Biochemist: The target is a cysteine-rich CPCC domain-containing protein from Bacillales, possibly just one domain of it. What is its site like?

Structural biologist: It combines strands bearing hydrophobic and acidic side chains with several loops, one rich in glycine. Every structure and binding outcome here is a computer prediction, not a measurement.

Biochemist: The binder is an antibody Fv, and each chain is numbered sequentially.

Target: MKREKCPCCGFPTIEERGIFDICELCYWEDDGQDDPNANEVWGGPNGNYSLTEARKNFKEHLIMYRDRRNIEK

Starting design: VH: QVQLVQSGAEVKKPGASVKVSCKASGYTFSTYYINWVRQAPGQGLEWIGVIQPYIDKTWLDQKFKDRVTITVDKSTSTAYMELSSLRSEDTAVYYCARRDRNNTALYYWGQGTLVTVSS VL: EIVLTQSPATLSLSPGERATLSCRASESVERFFRIKLNWFQQKPGQPPKLLIHAASTLASGVPSRFSGSGSGTDFTLTISSLEPEDFAVYFCQQDIGVSKTFGGGTKVEIK

The predicted pose of the binder on its target:
């Protein structure tokens, strides 16, 4: 079974796009957001993070959040 | 202050459809999902589905996939849930709900809309 | 689909007593150190009110007599000393994947 790439970190950690699967590396919960709408906050499972911000945070901290204190409980 | 205000009670016959509205205020409508949940009299809570208003994308519980349509009108900041082919077991209070500002739990709830389906 | 089983169905207690409510999930509601289990209170004629999110974090405005604990599949809501306004129905709710399911509820009623 071939895994899909997480839109946040780019690694093959998602089984199917858009079904709220959670990336094991960056913790993005995938509601199907991608590049055409990456700057928008959707306000769902990823809270107040846009995909653009999640990607930036991954590049800086290896997680989608601004820092470890922001990991959603 | 965030408010979700729902349309009034409805009485319907079996086989009809009902469309419940949920008018949102006090926040940017497009940046939060709107969930729909129902509760039959004396029963527990049942999640129906959710919409992301910016892109009109919906997710529905499998139980409702063939009978429920969730839509939005961005110009009025209003979400709609339409349930078709009504049966007596669809008699319930229907709620819209939105997550908290700082977590994913459903903090804001509409007042509920009673839908009664009777012969 | 994750099924949530709440027990007991009814809990008959007096004001000042400790209430312990159980919620058990058919599979883990924990993903990568996050627990997607919430608790709601509901009184007749009212919408549900969020009490606890992430198994143990109190929602805004919820009194400290409420607490939540548990992980994986077994969760507990505790009311340390029942007040008159606490006699209500309590639901657990999970948030894994697309569908958000509720338990059947525990009614806390005055003895």
């Amino acid at each position: 079974m071939k895994r899909e790439k997480c839109p946040c970190c780019g690694f093959p950690t998602i089984e199917e796009r858009g079904i709220f699967d959670i990336c094991e590396l960056c913790y993005w919960e995938d509601d199907g957001q991608d590049d055409p709408n990456a700057n928008e906050v959707w306000g769902g499972p990823n809270g107040n993070y846009s995909l653009t911000e999640a990607r930036k945070n991954f590049k800086e901290h290896l997680i989608m959040y601004r820092d470890r204190r922001n990991i959603e409980k | 202050q965030v408010q979700l205000v729902q349309s009034g009670a409805e009485v319907k016959k079996p086989g009809a459809s009902v469309k419940v509205s949920c008018k949102a205020s006090g926040y940017t409508f497009s940046t939060y999902y709107i969930n729909w949940v129902r509760q039959a009299p004396g029963q527990g809570l049942e999640w129906i589905g959710v919409i992301q208003p910016y892109i009109d994308k919906t997710w529905l519980d499998q139980k409702f996939k063939d009978r429920v349509t969730i839509t939005v009108d961005k110009s009025t900041s209003t979400a709609y849930m339409e349930l078709s082919s009504l049966r007596s077991e669809d008699t319930a209070v229907y709620y819209c709900a939105r997550r908290d500002r700082n977590n994913t739990a459903l903090y804001y709830w509409g007042q509920g809309t009673l839908v009664t389906v009777s012969s | 689909e994750i099924v949530l089983t709440q027990s007991p169905a009814t809990l008959s207690l007096s004001p000042g007593e400790r209430a312990t409510l159980s919620c058990r999930a058919s599979e883990s509601v924990e993903r990568f150190f996050r627990i997607k289990l919430n608790w709601f209170q509901q009184k007749p004629g009212q919408p549900p009110k969020l009490l606890i999110h992430a198994a143990s974090t109190l929602a805004s405005g919820v009194p400290s007599r409420f607490s939540g604990s548990g992980s994986g599949t077994d969760f507990t809501l505790t009311i340390s000393s029942l007040e008159p306004e606490d006699f209500a129905v309590y639901f657990c709710q999970q948030d894994i994947g697309v569908s958000k399911t509720f338990g059947g509820g525990t009614k806390v009623e005055i003895k």

Heavy-chain Tyr33 rests against target Phe20, Trp42, Gly44 and Pro45 and hydrogen-bonds to Asp31. Does Tyr33Thr weaken or strengthen the association?

Structural biologist: The prediction is that it greatly weakens it. Thr33 keeps only Phe20, and the pose shifts. Threonine is probably too short to bridge these residues.

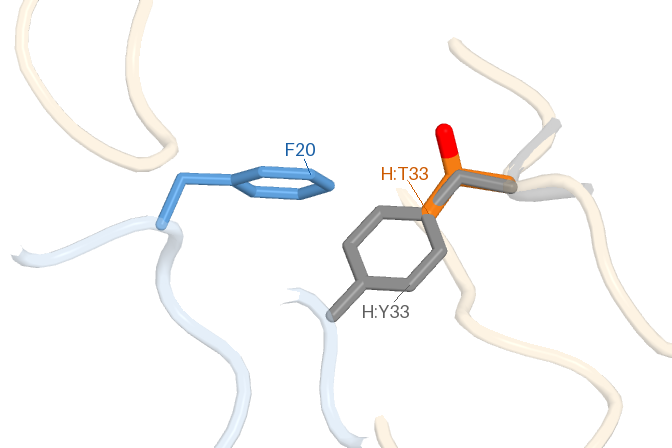
Heavy-chain Tyr33Thr near target Phe20, with the old binder laid onto the new pose, the old side chain gray, the new one orange and the target's residues blue. Here and below, any dashes link polar atoms that lie close in one sampled model; a bond that most other predictions lack is treated as absent in the text.

Biochemist: Light-chain Ile35 just brushes target Lys73. With Ile35Leu, is binding tightened or loosened?

Structural biologist: Loosened, by the look of the model. Leu35 has no stable target contact, the pose moves and several heavy-chain contacts go. Isoleucine may help shape its loop.

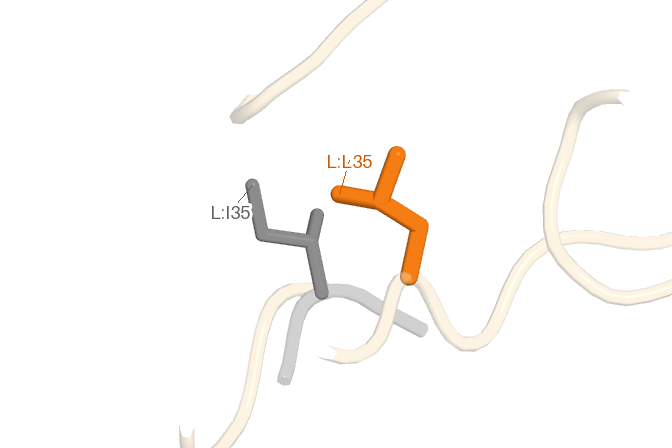
Light-chain Ile35Leu, with no target residue close enough to draw.

Biochemist: Heavy-chain Gln52 lies against target Trp42 and hydrogen-bonds to its backbone; light-chain Phe32 contacts target Ile22, Glu24 and Tyr27. How does Gln52Leu/Phe32Tyr alter recognition?

Structural biologist: Predicted recognition worsens sharply. Both keep their packing partners, but Leu52 cannot make the hydrogen bond, and heavy-chain Tyr33 loses target Trp42 and Pro45. Either mutation could be responsible.

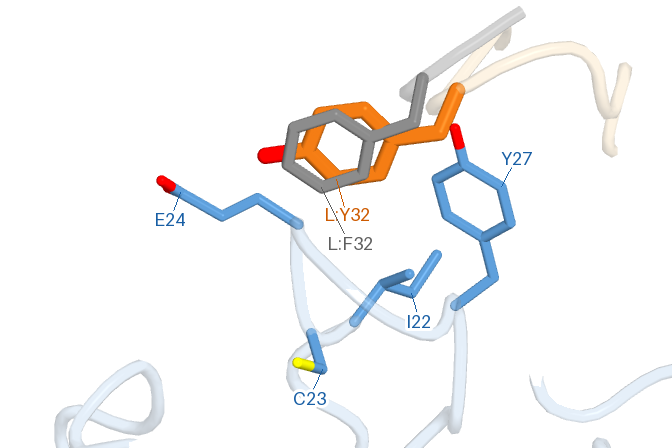
Light-chain Phe32Tyr beside target Ile22, Cys23, Glu24 and Tyr27.

Biochemist: Next is heavy-chain Tyr32Phe/Tyr33Leu/Tyr54Leu with light-chain Lys36Arg. Tyr32 grazes the target's glycine-rich loop, Tyr33 spans from Phe20 to that loop, Tyr54 meets Asn37 and Glu40, and Lys36 forms a salt bridge with Glu29. Which way does affinity shift?

Structural biologist: Downward, in the prediction. Arg36 keeps the bridge and Phe32 stays peripheral, but Leu33 retains only target Phe20 and Gly44, and Leu54 only Glu40. Losing those two rings may be the cost.

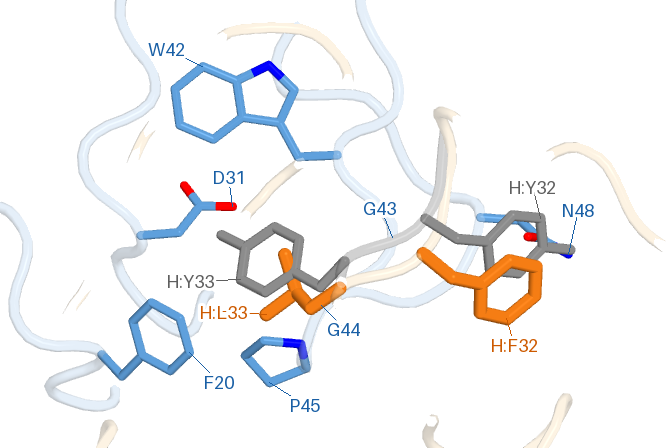
Heavy-chain Tyr32Phe/Tyr33Leu with target Phe20, Asp31, Trp42 to Pro45 and Asn48.

Biochemist: How would heavy-chain Tyr33Phe/Ile55Asn with light-chain Gly97Tyr/Val98Ala change engagement? Tyr33 has its original contacts, Ile55 leans on target Trp42, Gly97 is marginal, and Val98 covers target Ile19 and Phe20.

Structural biologist: It is expected to weaken engagement. Tyr97 reaches target Ile19 and Asp21, and Ala98 bonds to the Ile19 backbone. However, Asn55 scarcely meets Trp42, and Phe33 loses Asp31, Trp42 and Pro45. The tyrosine hydroxyl may anchor the ring, though four mutations blur the cause.

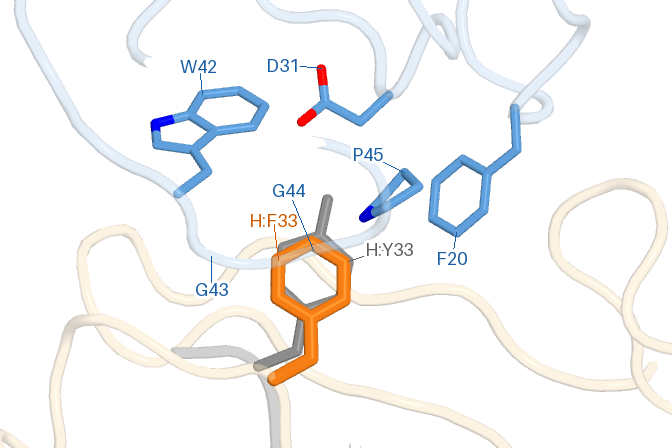
Heavy-chain Tyr33Phe with target Phe20, Asp31 and Trp42 to Pro45.

Biochemist: Heavy-chain Arg99 hydrogen-bonds to target Asn48 and the Gly43 and Gly47 backbones; light-chain Lys36 pairs with target Glu29. Would the Fv bind better or worse after Arg99Lys/Lys36Tyr?

Structural biologist: Worse, the model suggests. Tyr36 contacts target Ile22 and trades the Glu29 salt bridge for a hydrogen bond, while Lys99 holds nothing steadily. A single amine probably cannot replace arginine's spread of donors.

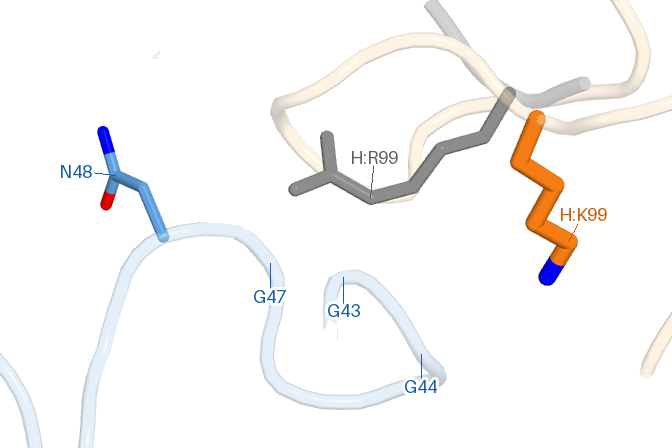
Heavy-chain Arg99Lys near target Gly43, Gly44, Gly47 and Asn48.

Biochemist: Heavy-chain Asn102 skims target Asn48, and light-chain Ala54 sits against target Lys73. Does Asn102Gln/Ala54Gln weaken or strengthen the association?

Structural biologist: It weakens the modelled association greatly. Gln102 has no steady partner, Gln54 only brushes target Glu72, and heavy-chain Tyr33 loses several contacts. The longer side chains may fit poorly.

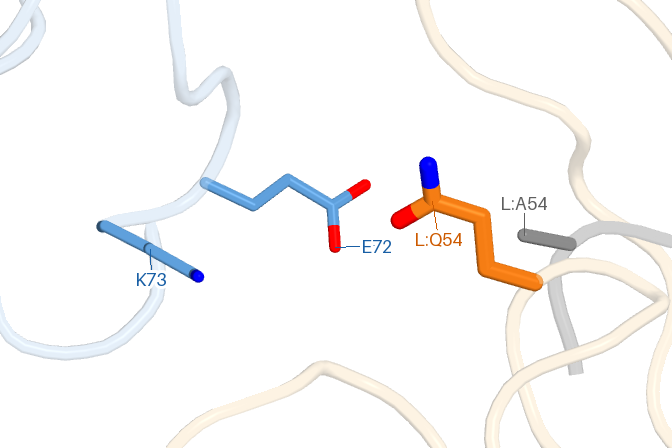
Light-chain Ala54Gln near target Glu72 and Lys73.

Biochemist: Heavy-chain Tyr32 grazes target Trp42, Gly43 and Asn48, and light-chain Phe33 grazes target Tyr27. With Tyr32Gln/Phe33Met, is binding tightened or loosened?

Structural biologist: Seemingly neither, as computed. Both replacements stay at the fringe, so neither ring appears essential.

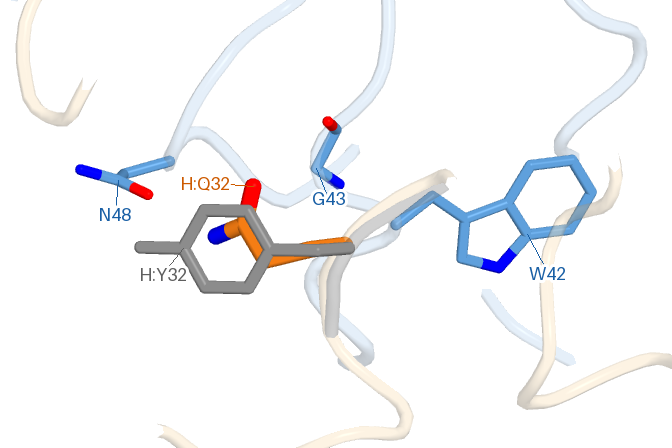
Heavy-chain Tyr32Gln near target Trp42, Gly43 and Asn48.

Biochemist: How does heavy-chain Tyr32Asp, at that same lightly touching position, alter recognition?

Structural biologist: Predicted recognition is about unchanged. Asp32 skims target Trp42 and Gly43, apparently too peripheral for its charge to matter. The starting design remains the running best.

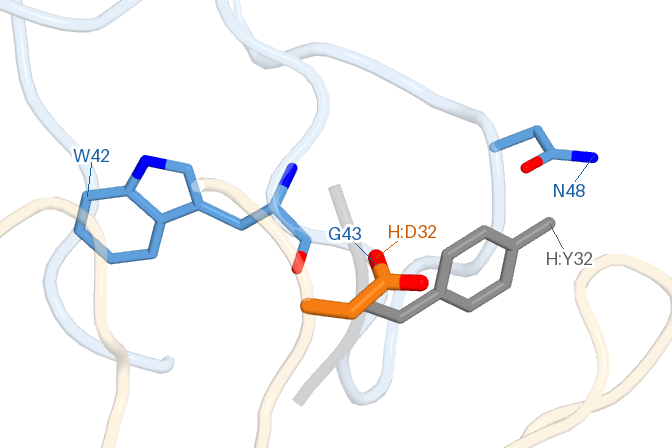
Heavy-chain Tyr32Asp near target Trp42, Gly43 and Asn48.

Biochemist: Heavy-chain Gln52 has its packing and backbone hydrogen bond with target Trp42. Which way does Gln52Asn shift affinity?

Structural biologist: Upward; computed affinity rises, making this the running best. Asn52 keeps the packing without the hydrogen bond, so that bond seems dispensable. Heavy-chain Tyr54 moves from target Asn37 onto Trp42, perhaps because the shorter neighbour leaves room.

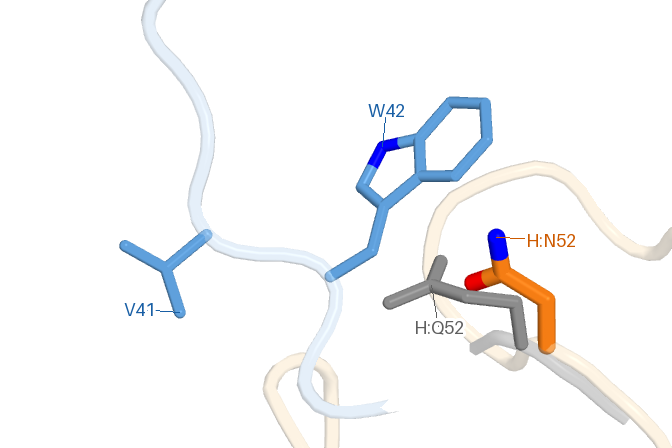
Heavy-chain Gln52Asn beside target Val41 and Trp42.

Biochemist: Now take heavy-chain Asn52His/Asn103Ser with light-chain Phe32Tyr/Arg34Tyr. Asn52 meets target Trp42, Asn103 has no steady partner, and Phe32 contacts target Ile22 to Glu24 and Tyr27. Arg34 now pairs with target Glu29, hydrogen-bonds to Tyr65 and touches Ile71. How would engagement change?

Structural biologist: Predicted engagement weakens greatly, and no reliable pose emerges to explain why. This is the second large drop involving Phe32Tyr, but both also changed heavy-chain position 52.

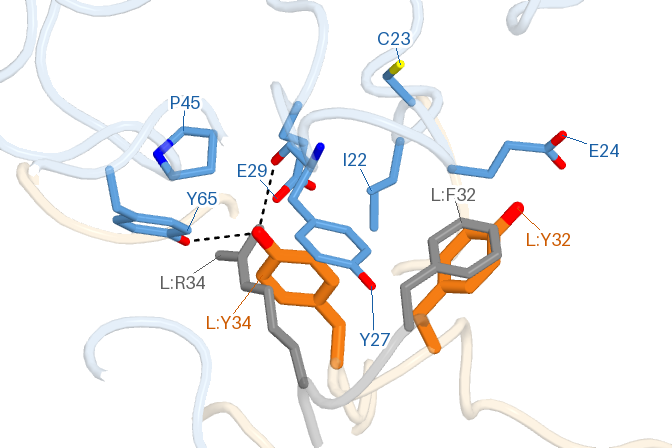
Light-chain Phe32Tyr/Arg34Tyr with target Ile22 to Glu24, Tyr27, Glu29, Pro45 and Tyr65.

Biochemist: Light-chain Arg31 lies against target Ile22. Would the Fv bind better or worse after Arg31Lys?

Structural biologist: Neither; predicted binding is similar. Lys31 keeps Ile22 and adds a salt bridge to target Asp21, whose benefit may be offset by lost hydration. It is not kept.

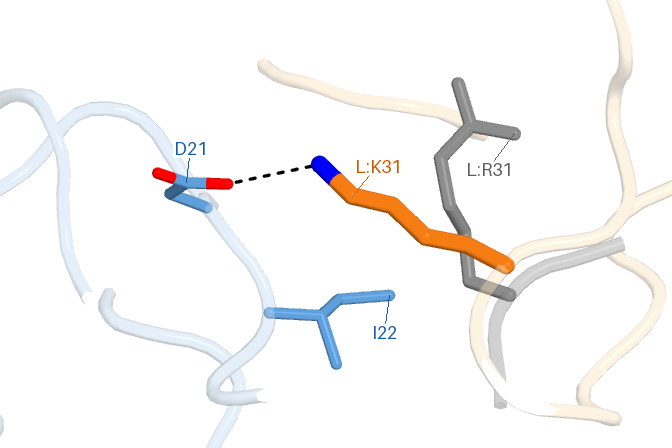
Light-chain Arg31Lys beside target Asp21 and Ile22.

Biochemist: Heavy-chain Thr31 now only brushes target Val41 to Gly43, while light-chain Arg34 holds target Glu29, Tyr65 and Ile71. Does Thr31Arg/Arg34Phe weaken or strengthen the association?

Structural biologist: It strengthens it in the model, and both carry forward. Arg31 stays marginal, Phe34 nestles against target Tyr27, Tyr65 and Ile71, and light-chain Phe33 gains Ile71. Hydrophobic packing may compensate for the lost polar bonds, though neither mutation is isolated.

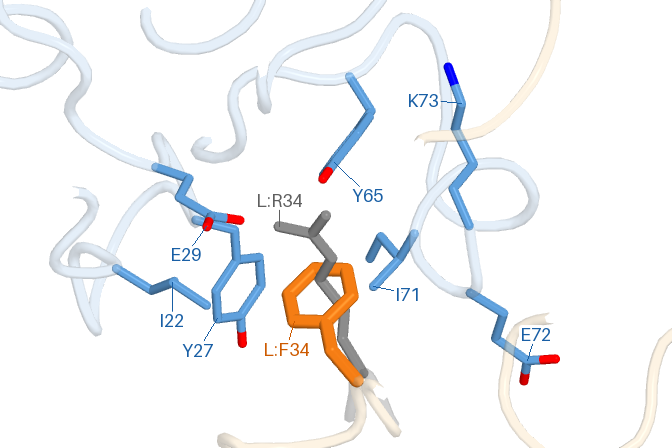
Light-chain Arg34Phe among target Ile22, Tyr27, Glu29, Tyr65 and Ile71 to Lys73.

Biochemist: Next is heavy-chain Tyr32Asn with light-chain Arg31Lys/Phe33Pro/Phe34Arg. Tyr32 grazes the target's glycine-rich loop, Arg31 meets its Ile22, and both phenylalanines contact its Tyr27 and Ile71, with Phe34 also on Tyr65. Is binding tightened or loosened?

Structural biologist: Tightened, by the look of the prediction, so all four enter the running best. Asn32 stays peripheral, Lys31 bonds to target Asp21 and the Ile22 backbone, and Pro33 keeps Tyr27 and Ile71. Arg34 regains Glu29 and Tyr65, bonds to the Tyr27 and Glu72 backbones, and touches Ile22 and Lys73. Heavy-chain Arg31 and Tyr33 gain backbone bonds to target Gly43. Proline may stiffen the loop in a shape that suits arginine, but the credit cannot be divided.

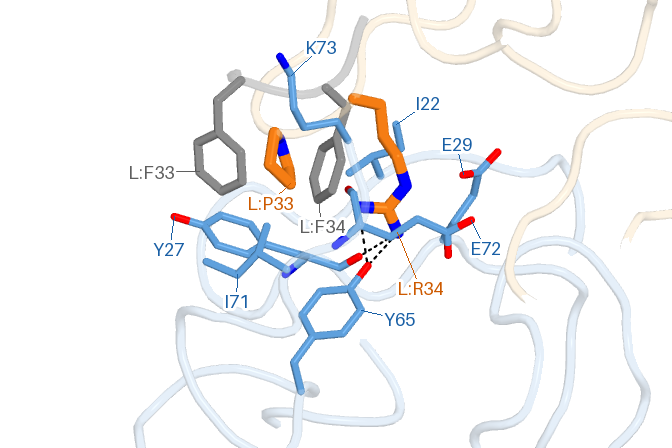
Light-chain Phe33Pro/Phe34Arg among target Ile22, Tyr27, Glu29, Tyr65 and Ile71 to Lys73.

Biochemist: How does heavy-chain Arg31Ser/Asn32Tyr/Tyr33Asn/Arg101Lys alter recognition? Arg31 holds target Val41 and Gly43, Asn32 is marginal, Tyr33 engages target Asp31 and Trp42 to Pro45, and Arg101 bonds through its backbone to target Asn48.

Structural biologist: Predicted recognition worsens. Ser31, Tyr32 and Asn33 hardly reach the target, and Lys101 loses Asn48. Removing Tyr33 probably contributes, as in earlier designs.

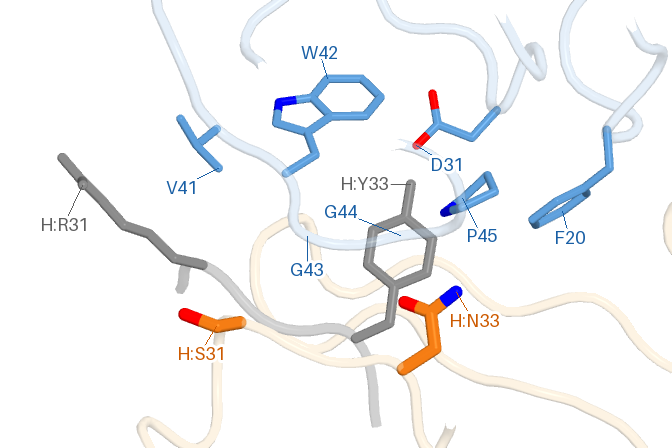
Heavy-chain Arg31Ser/Tyr33Asn with target Phe20, Asp31 and Val41 to Pro45.

Biochemist: Which design is best overall?

Structural biologist: The one with heavy-chain Thr31Arg/Tyr32Asn/Gln52Asn and light-chain Arg31Lys/Phe33Pro. It has a confidently modelled interface and is predicted to bind far better than the start.

Final design: VH: QVQLVQSGAEVKKPGASVKVSCKASGYTFSRNYINWVRQAPGQGLEWIGVINPYIDKTWLDQKFKDRVTITVDKSTSTAYMELSSLRSEDTAVYYCARRDRNNTALYYWGQGTLVTVSS VL: EIVLTQSPATLSLSPGERATLSCRASESVEKFPRIKLNWFQQKPGQPPKLLIHAASTLASGVPSRFSGSGSGTDFTLTISSLEPEDFAVYFCQQDIGVSKTFGGGTKVEIK

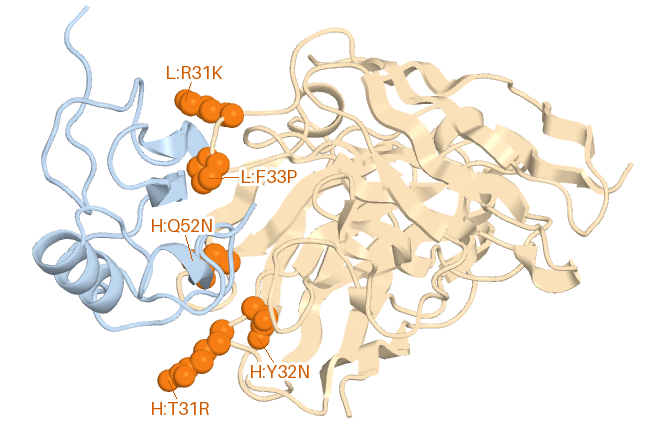
The final complex, with the target pale blue, the binder pale orange and side chains that differ from the start as orange spheres.

Biochemist: So what does this target want from a binder?

Structural biologist: On the heavy chain, the predictions favor Tyr33 between target Asp31 and the glycine-rich loop, and Arg99 donating hydrogen bonds to that loop. They favor a compact Asn52 beside Tyr54 and Ile55 on target Trp42, while position 32 is tolerant. Heavy-chain Trp59 and light-chain Val98 cover target Phe20, though Trp59 is never varied.

On the light chain, they favor positive side chains at 31, 34 and 36, facing target Asp21 and Glu29, and nonpolar ones at 32 and 33 against Tyr27. Phenylalanine is also accommodated at 34.

They argue against replacing heavy-chain Tyr33 or swapping light-chain Ile35 for leucine. Heavy-chain Arg99Lys and Asn102Gln and light-chain Phe32Tyr and Ala54Gln are suspect too, although each appears only alongside other mutations.